# Reshaping a minibinder for a YbjN domain-containing protein

The target is a YbjN domain-containing protein from a Verrucomicrobiales bacterium. All structures and binding outcomes here are computed, not measured.

Target sequence: MENFIVSLETIFSEQELIMQINEDGDAIKSLARSEKGAIPVFGRALTANSGFVILYYPVRITEAQRPKVFELLARLYARTPFGNFMYDFESNLIGLQIYLHAEDEAVGFDNEEVETQLKFGMMELDVMIPAIQNVTSSQLSPEQAIEQIGEDDNMPEEKPDLTDPKNRLLDFLPGDPQNN

Starting binder: VTEEELEEAFEELMDEIFAAQQMVDIDDAVEAVLEIFDLDPDEDDEEGEEFREYLYELGAEVYFEKMGIFDDL

Backbone model:
């Protein structure tokens, strides 16, 4: 078990990724590879046992494209099994933000668990990039782009989709006999 | 060829890709820069592989600067 930045450093080093840690040792950047190109990765420790990673879609969104992108992100919120798609107003980039916790500060982070969350995040971003591109190019509406993702069914199958409305705690309130 | 000339080539290439709203692939950018300067490091040679790694790291550095999302790293 390690602190968050050391955990990320170990993972990135094992994957032979370029990385840089800041002087304070509480932030790290890297470049992951995908079939679609280089994916910037930013990690930051928040506390002794928590931190986050952002996986960026590295294409700047224009002002004209922004309203449709915001609708797409709102629709994605309910469907994203790991992390949240967010809009970074400083860079005008879409990112997938993943928060990670270790249960005990003295134990630290489990590198295998952190690596697994990063892999699921990368797969999720890779699936969503075509949808984002179809929306920014006006090939599809945000709603059509979401429907197309559902038809492809390319999401990881090993983890339940907690963003599915049927799986949310609020949908299991008393008086709902269909808990699917 | 100087490091500044290589950086400038990466910057120009990446500016065009970003303006087209496309994603940069650093390995492809390395190959494009090699072509621009008519460089052909031997793939079966350790020095050739080291030069390609150098270019990859240089391209990644330029990429990070142009993205501007990593302030103090």
């Amino acid at each position: 078990m390690e602190n968050f930045i050391v955990s990320l450093e170990t993972i990135f080093s094992e994957q032979e990724l370029i990385m840089q840690i800041n002087e304070d040792g509480d932030a790290i950047k890297s470049l992951a590879r995908s079939e679609k190109g280089a994916i910037p990765v930013f990690g930051r420790a928040l506390t002794a046992n928590s931190g986050f990673v952002i996986l960026y879609y590295p294409v700047r969104i224009t002002e004209a494209q922004r309203p449709k992108v915001f609708e797409l992100l709102a629709r994605l919120y309910a469907r994203t099994p790991f992390g949240n798609f967010m809009y970074d107003f400083e860079s005008n980039l879409i990112g997938l933000q993943i928060y990670l916790h270790a249960e005990d500060e003295a134990v630290g982070f489990d590198n295998e668990e952190v690596e697994t969350q990063l892999k699921f995040g990368m797969m999720e971003l890779d699936v969503m990039i075509p949808a984002i591109q179809n929306v920014t190019s006006s090939q599809l509406s945000p709603e059509q782009a979401i429907e197309q993702i559902g038809e492809d069914d390319n999401m990881p199958e090993e983890k339940p989709d907690l963003t599915d409305p049927k799986n949310r705690l609020l949908d299991f309130l008393p008086g709902d006999p269909q808990n699917n | 060829v100087t490091e500044e000339e290589l950086e400038e080539a990466f910057e120009e290439l990446m500016d065009e890709i970003f303006a087209a709203q496309q994603m940069v692939d650093i390995d492809d950018a390395v190959e494009a820069v090699l072509e621009i300067f008519d460089l052909d490091p031997d793939e079966d040679d350790e020095e050739g592989e080291e030069f390609r790694e150098y270019l990859y790291e240089l391209g990644a550095e330029v990429y990070f600067e142009k993205m501007g999302i990593f302030d103090d790293l």

The 73-residue binder meets the target mainly through the loop before helix 2, helix 3 and its tail. In the loop, binder Q21 hydrogen-bonds to target Q65 and the R60 backbone, while binder V24 pairs backbones with target A38. Helix 3 lies across target I18, L31 and P40, and the tail reaches target F42. Substitutions always refer to the binder, and each mutant is compared with the working design, the best so far.

## Q21F, Y56E, L73H

Problem: Does this mutant at least match the working design?

Solution: No, its predicted binding falls far short. Binder F21 cannot make glutamine's hydrogen bonds, binder E56 loses target R33, and binder H73 leaves the patch around target F42. The binder also settles differently.

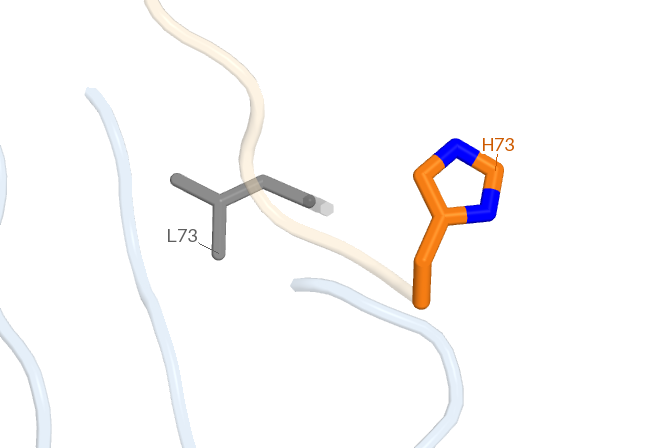
L73H, with the old side chain gray and the new orange; target residues, blue in these close-ups, are too distant to be drawn. Throughout, dashed lines are the polar contacts of just the one model drawn; a bond that most other predictions lack is treated as absent in the text.

## M23Q, Y63M, D72H

Problem: True or false: these substitutions favor binding.

Solution: False; they are predicted to disfavor it. In the loop, binder Q23 loses target G37 and I129, perhaps because an amide suits this partly nonpolar site less well. Binder M63 gives up the hydrogen bond to the target A38 backbone, while binder H72 reaches target E90.

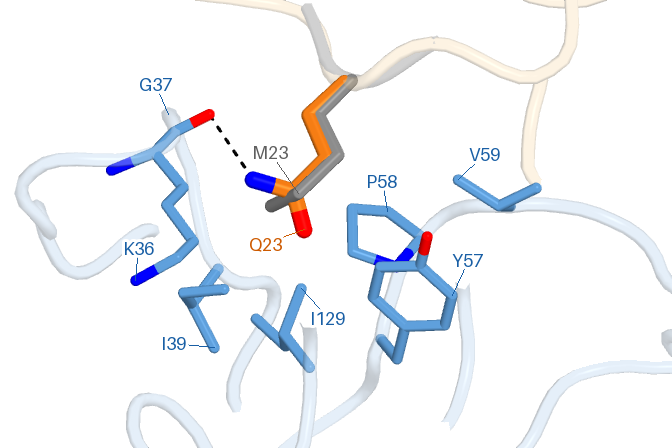
M23Q beside target K36, G37, Y57, P58 and I129.

## Q21N, Y56F, I69D

Problem: What do these substitutions do to the interaction?

Solution: They loosen it greatly in the model. Binder N21 appears too short for glutamine's hydrogen bonds, and binder F56 lacks the hydroxyl that bonded to target R33. Binder D69 trades contact with target Y56 and L93 for a salt bridge to target R60.

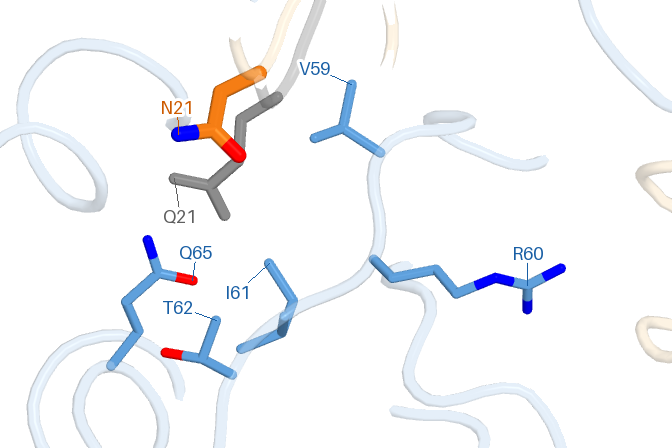
Q21N beside target V59, R60 and Q65.

## I26V, L73F

Problem: Would the binder bind better or worse?

Solution: Better, by prediction. Binder F73 keeps leucine's partners and extends to target Q20, I21 and I28, suggesting that a ring covers these strands more fully. Binder V26, like isoleucine, only grazes the target, and binder Y56 loses its hydrogen bond to target R33. Neither substitution is isolated, but both enter the working design.

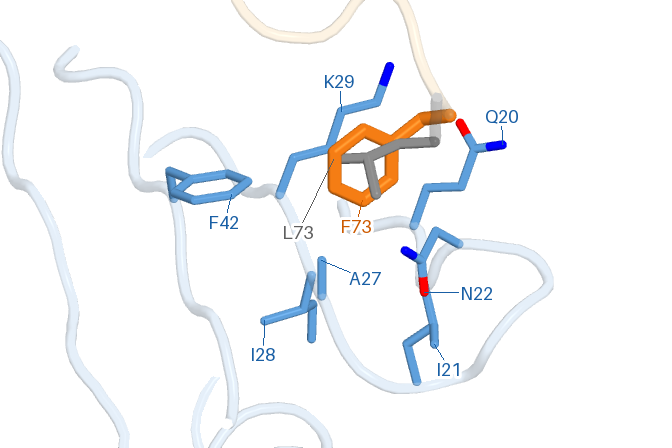
L73F beside target Q20, I21, N22, A27, I28, K29 and F42.

## Q21Y, V24L, Y56W

Problem: How is the bound state affected?

Solution: It is predicted to be strongly destabilised. Binder Y21 loses glutamine's hydrogen bonds, binder W56 loses target R33, and the binder repositions, possibly to accommodate the larger rings. Binder L24 retains its backbone bond to target A38.

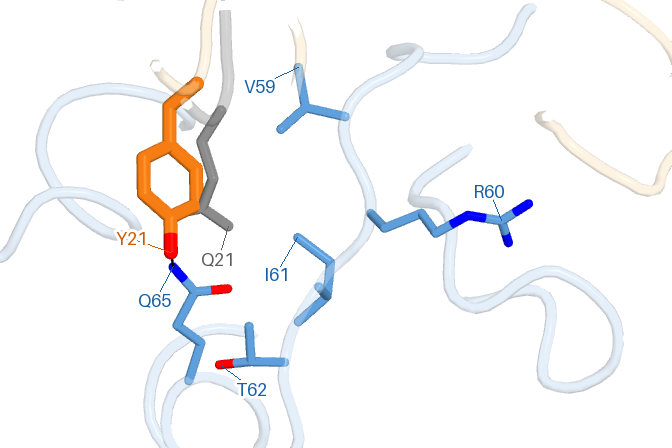
Q21Y beside target V59, R60, T62 and Q65.

## Q21H, D27T, F70S

Problem: Does this mutant equal or beat the working design?

Solution: No, it is expected to bind far worse. Binder H21, though polar, does not reproduce glutamine's bonds. Uncharged binder T27 forfeits the salt bridge to target R33, and small binder S70 loses target P40, V41 and F42.

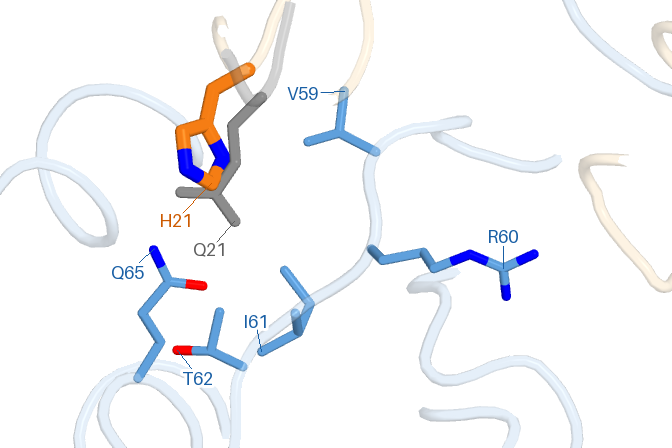
Q21H beside target V59, R60 and Q65.

## D25E, K66E, F73W

Problem: True or false: these changes favor binding.

Solution: False; the model has them weakening it. The contacts do not clearly explain why. Binder W73 keeps phenylalanine's partners and adds a backbone hydrogen bond to target N22, and binder E66 keeps its backbone bond to target R60. Binder E25 loosens against target G37, and binder F70 loses target V41.

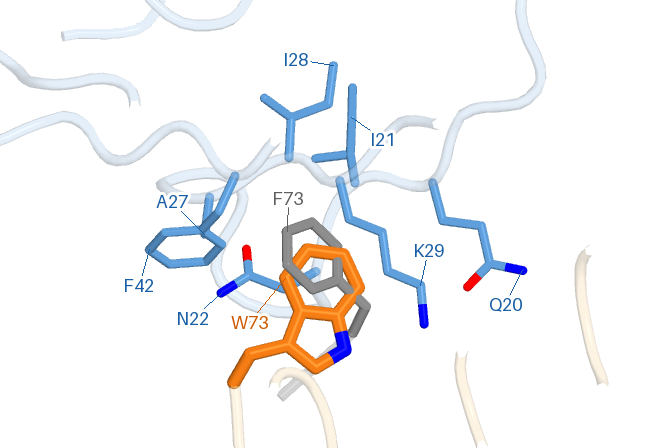
F73W beside target Q20, N22, K29 and F42.

## Q21E, F73R

Problem: What happens to the interaction?

Solution: It is predicted to loosen. Binder E21 still bonds to target Q65 but not to the target R60 backbone, plausibly because a carboxylate cannot donate a hydrogen bond. Binder R73 abandons most of phenylalanine's site for a salt bridge with target D88 and hydrogen bonds to target R44 and Y56.

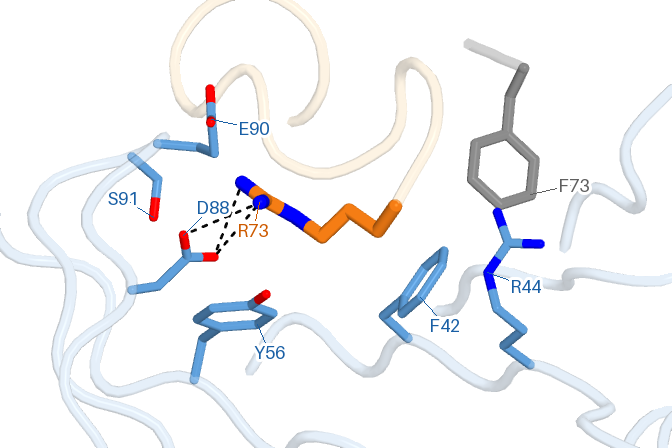
F73R beside target F42, R44, Y56 and D88.

## L6F, M67L, F73L

Problem: Would binding be better or worse?

Solution: Neither; predicted binding is similar, and the working design stays. Binder F6 lies outside the interface, and binder L67 keeps methionine's contacts with target P58 and L93. Binder L73 loses target Q20 and I21 but holds the rest, so a ring here does not appear essential.

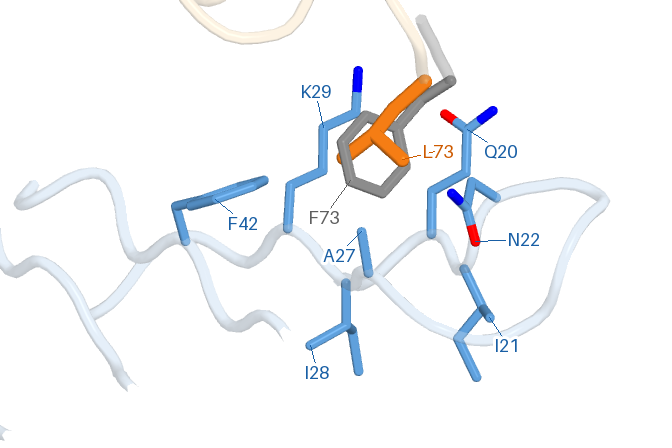
F73L beside target Q20, I21, A27, I28 and F42.

## Q21I, V26W

Problem: How would you characterise the impact on the bound state?

Solution: It is severely destabilised in the prediction, which finds no reliable placement for the binder. Isoleucine cannot supply binder Q21's side-chain hydrogen bonds, and tryptophan might crowd the start of helix 2, but both explanations are conjecture.

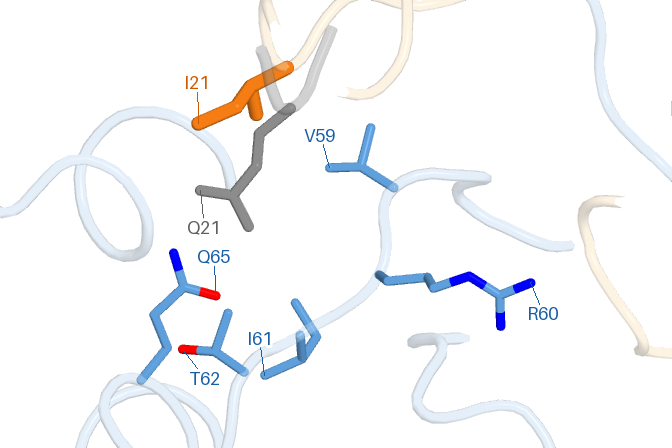
Q21I with target V59, R60 and Q65.

## Q21N, Y56Q

Problem: Is this mutant at least as good as the working design?

Solution: No, its computed binding is far weaker. Binder N21 again misses glutamine's hydrogen bonds. In helix 3, binder Q56 loses target R33 and only brushes target I18, probably for want of tyrosine's broad face.

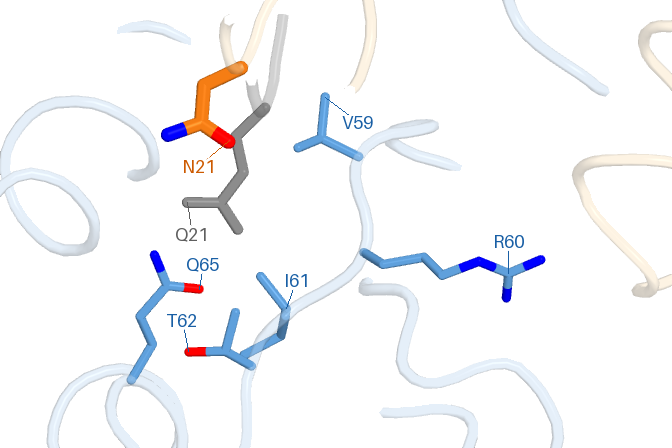
Q21N near target V59, R60 and Q65.

## Y56F, I69S

Problem: True or false: this pair favors binding.

Solution: False; it is predicted to disfavor binding strongly. Binder F56 keeps target I18 but loses target R33. Binder S69 lets go of target Y56 and L93, which likely need a larger nonpolar partner. The tail rearranges, bringing binder D72 near the similarly charged target E90.

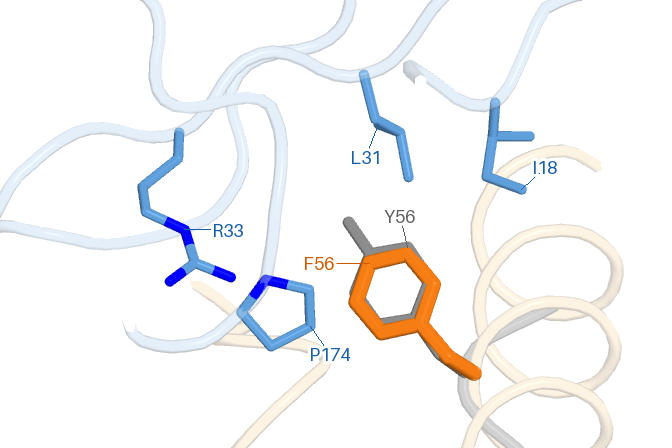
Y56F beside target I18, L31 and R33.

## Y63F, M67Y, F73S

Problem: What do these changes do to the interaction?

Solution: They are expected to loosen it sharply. Binder Y67 loses target P58, L93 and the backbone bond to target R60, perhaps through excess bulk. Binder S73 disengages altogether. Binder F63 loses its hydrogen bond to target A38 but adds contact with target P58.

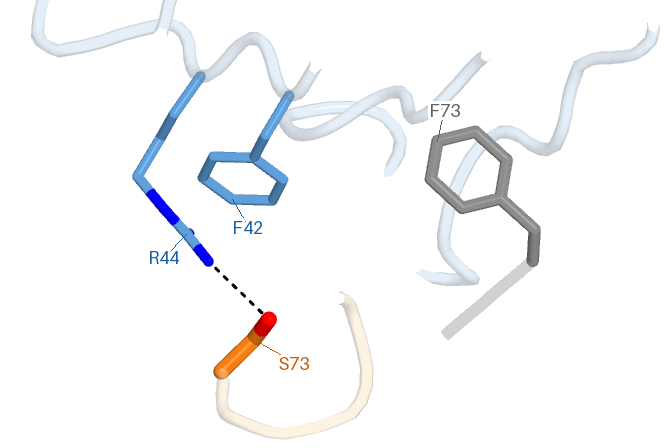
F73S with target F42 and R44.

## Y63F, M67L, I69L

Problem: Would this mutant bind better or worse?

Solution: Better, according to the model. Binder F63 again exchanges its hydrogen bond for contact with target P58, binder L67 preserves methionine's contacts, and binder L69 adds target P40. Elsewhere, binder E61 gains a salt bridge to target K29. Closer nonpolar packing may explain the gain, though no single substitution can be credited. All three enter the working design.

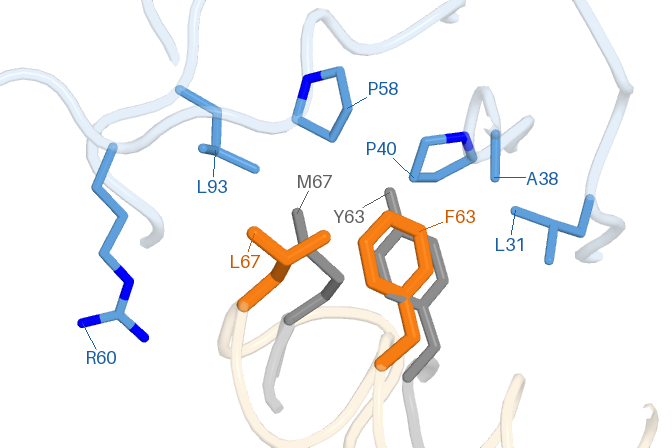
Y63F and M67L beside target L31, A38, P40, P58, R60 and L93.

## Q21W, L67D

Problem: What is the effect on the bound state?

Solution: It is greatly destabilised in the model. Binder W21 rests against target R60 and T62 without glutamine's hydrogen bonds. Binder D67 loses target P58 and L93, likely poor partners for a charge. The binder moves, and its E61 salt bridge breaks.

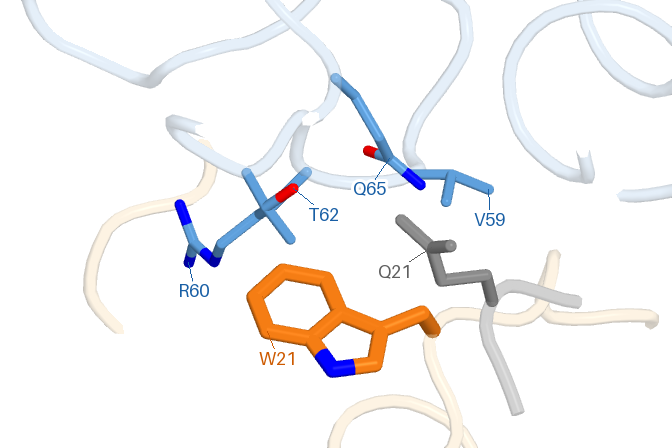
Q21W beside target V59, R60, T62 and Q65.

## M23I, D27E, F73V

Problem: Does this mutant match or surpass the working design?

Solution: No, predicted binding falls short. Binder I23 keeps methionine's partners, and binder E27 keeps the salt bridge to target R33. The smaller binder V73 loses target Q20, I21 and N22, and binder Y56 slips off target R33; either loss could contribute.

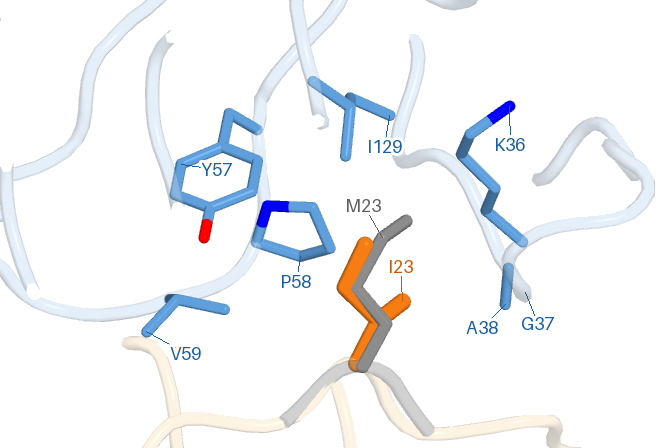
M23I beside target K36, G37, Y57, P58 and I129.

## Q22M, Y56E, F64M

Problem: True or false: these substitutions would favor binding.

Solution: False; predicted binding is far weaker. Binder M22 remains peripheral, binder E56 loses target I18 and R33, and binder M64 loses target L31. The salt bridges from binder D27 and E61 also vanish, suggesting disruption beyond the substituted positions.

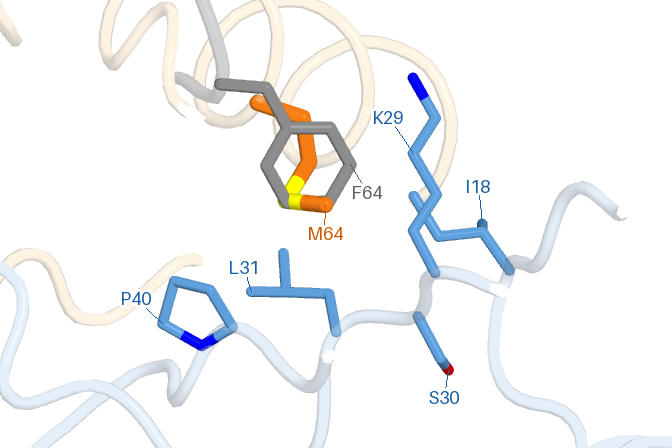
F64M beside target K29, L31 and P40.

## The final design and what the target wants

The best design carries I26V, Y63F, M67L, I69L and L73F. It has a confidently modelled interface and is predicted to bind far better than the start.

Final binder: VTEEELEEAFEELMDEIFAAQQMVDVDDAVEAVLEIFDLDPDEDDEEGEEFREYLYELGAEVFFEKLGLFDDF

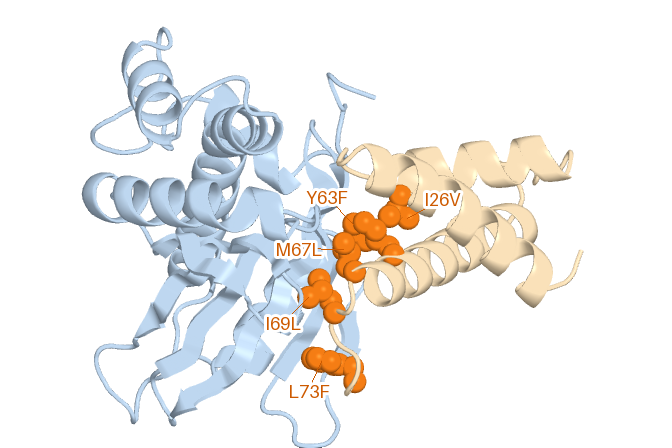
The final complex, with the target pale blue, the binder pale orange and side chains that differ from the start as orange spheres.

The predictions favor glutamine at binder position 21, bonding to target Q65 and the R60 backbone, and tyrosine at binder position 56, against target I18 and R33. Every mutant replacing either fares worse, although each carries other changes too.

They also favor a nonpolar surface: binder M23 near target I129, binder F63, F64 and F70 around target P40, and binder L67 and L69 against target L93. Binder position 73 suits phenylalanine, with leucine a plausible alternative. Around this surface, binder D27 and E61 pair with target R33 and K29, while the backbones of binder V24, K66 and L67 bond to target A38 and R60.

The predictions argue against small polar or charged side chains at binder positions 67, 69, 70 and 73, and against tyrosine at 67. Mutants that trade nonpolar packing for a new salt bridge fare worse in the model.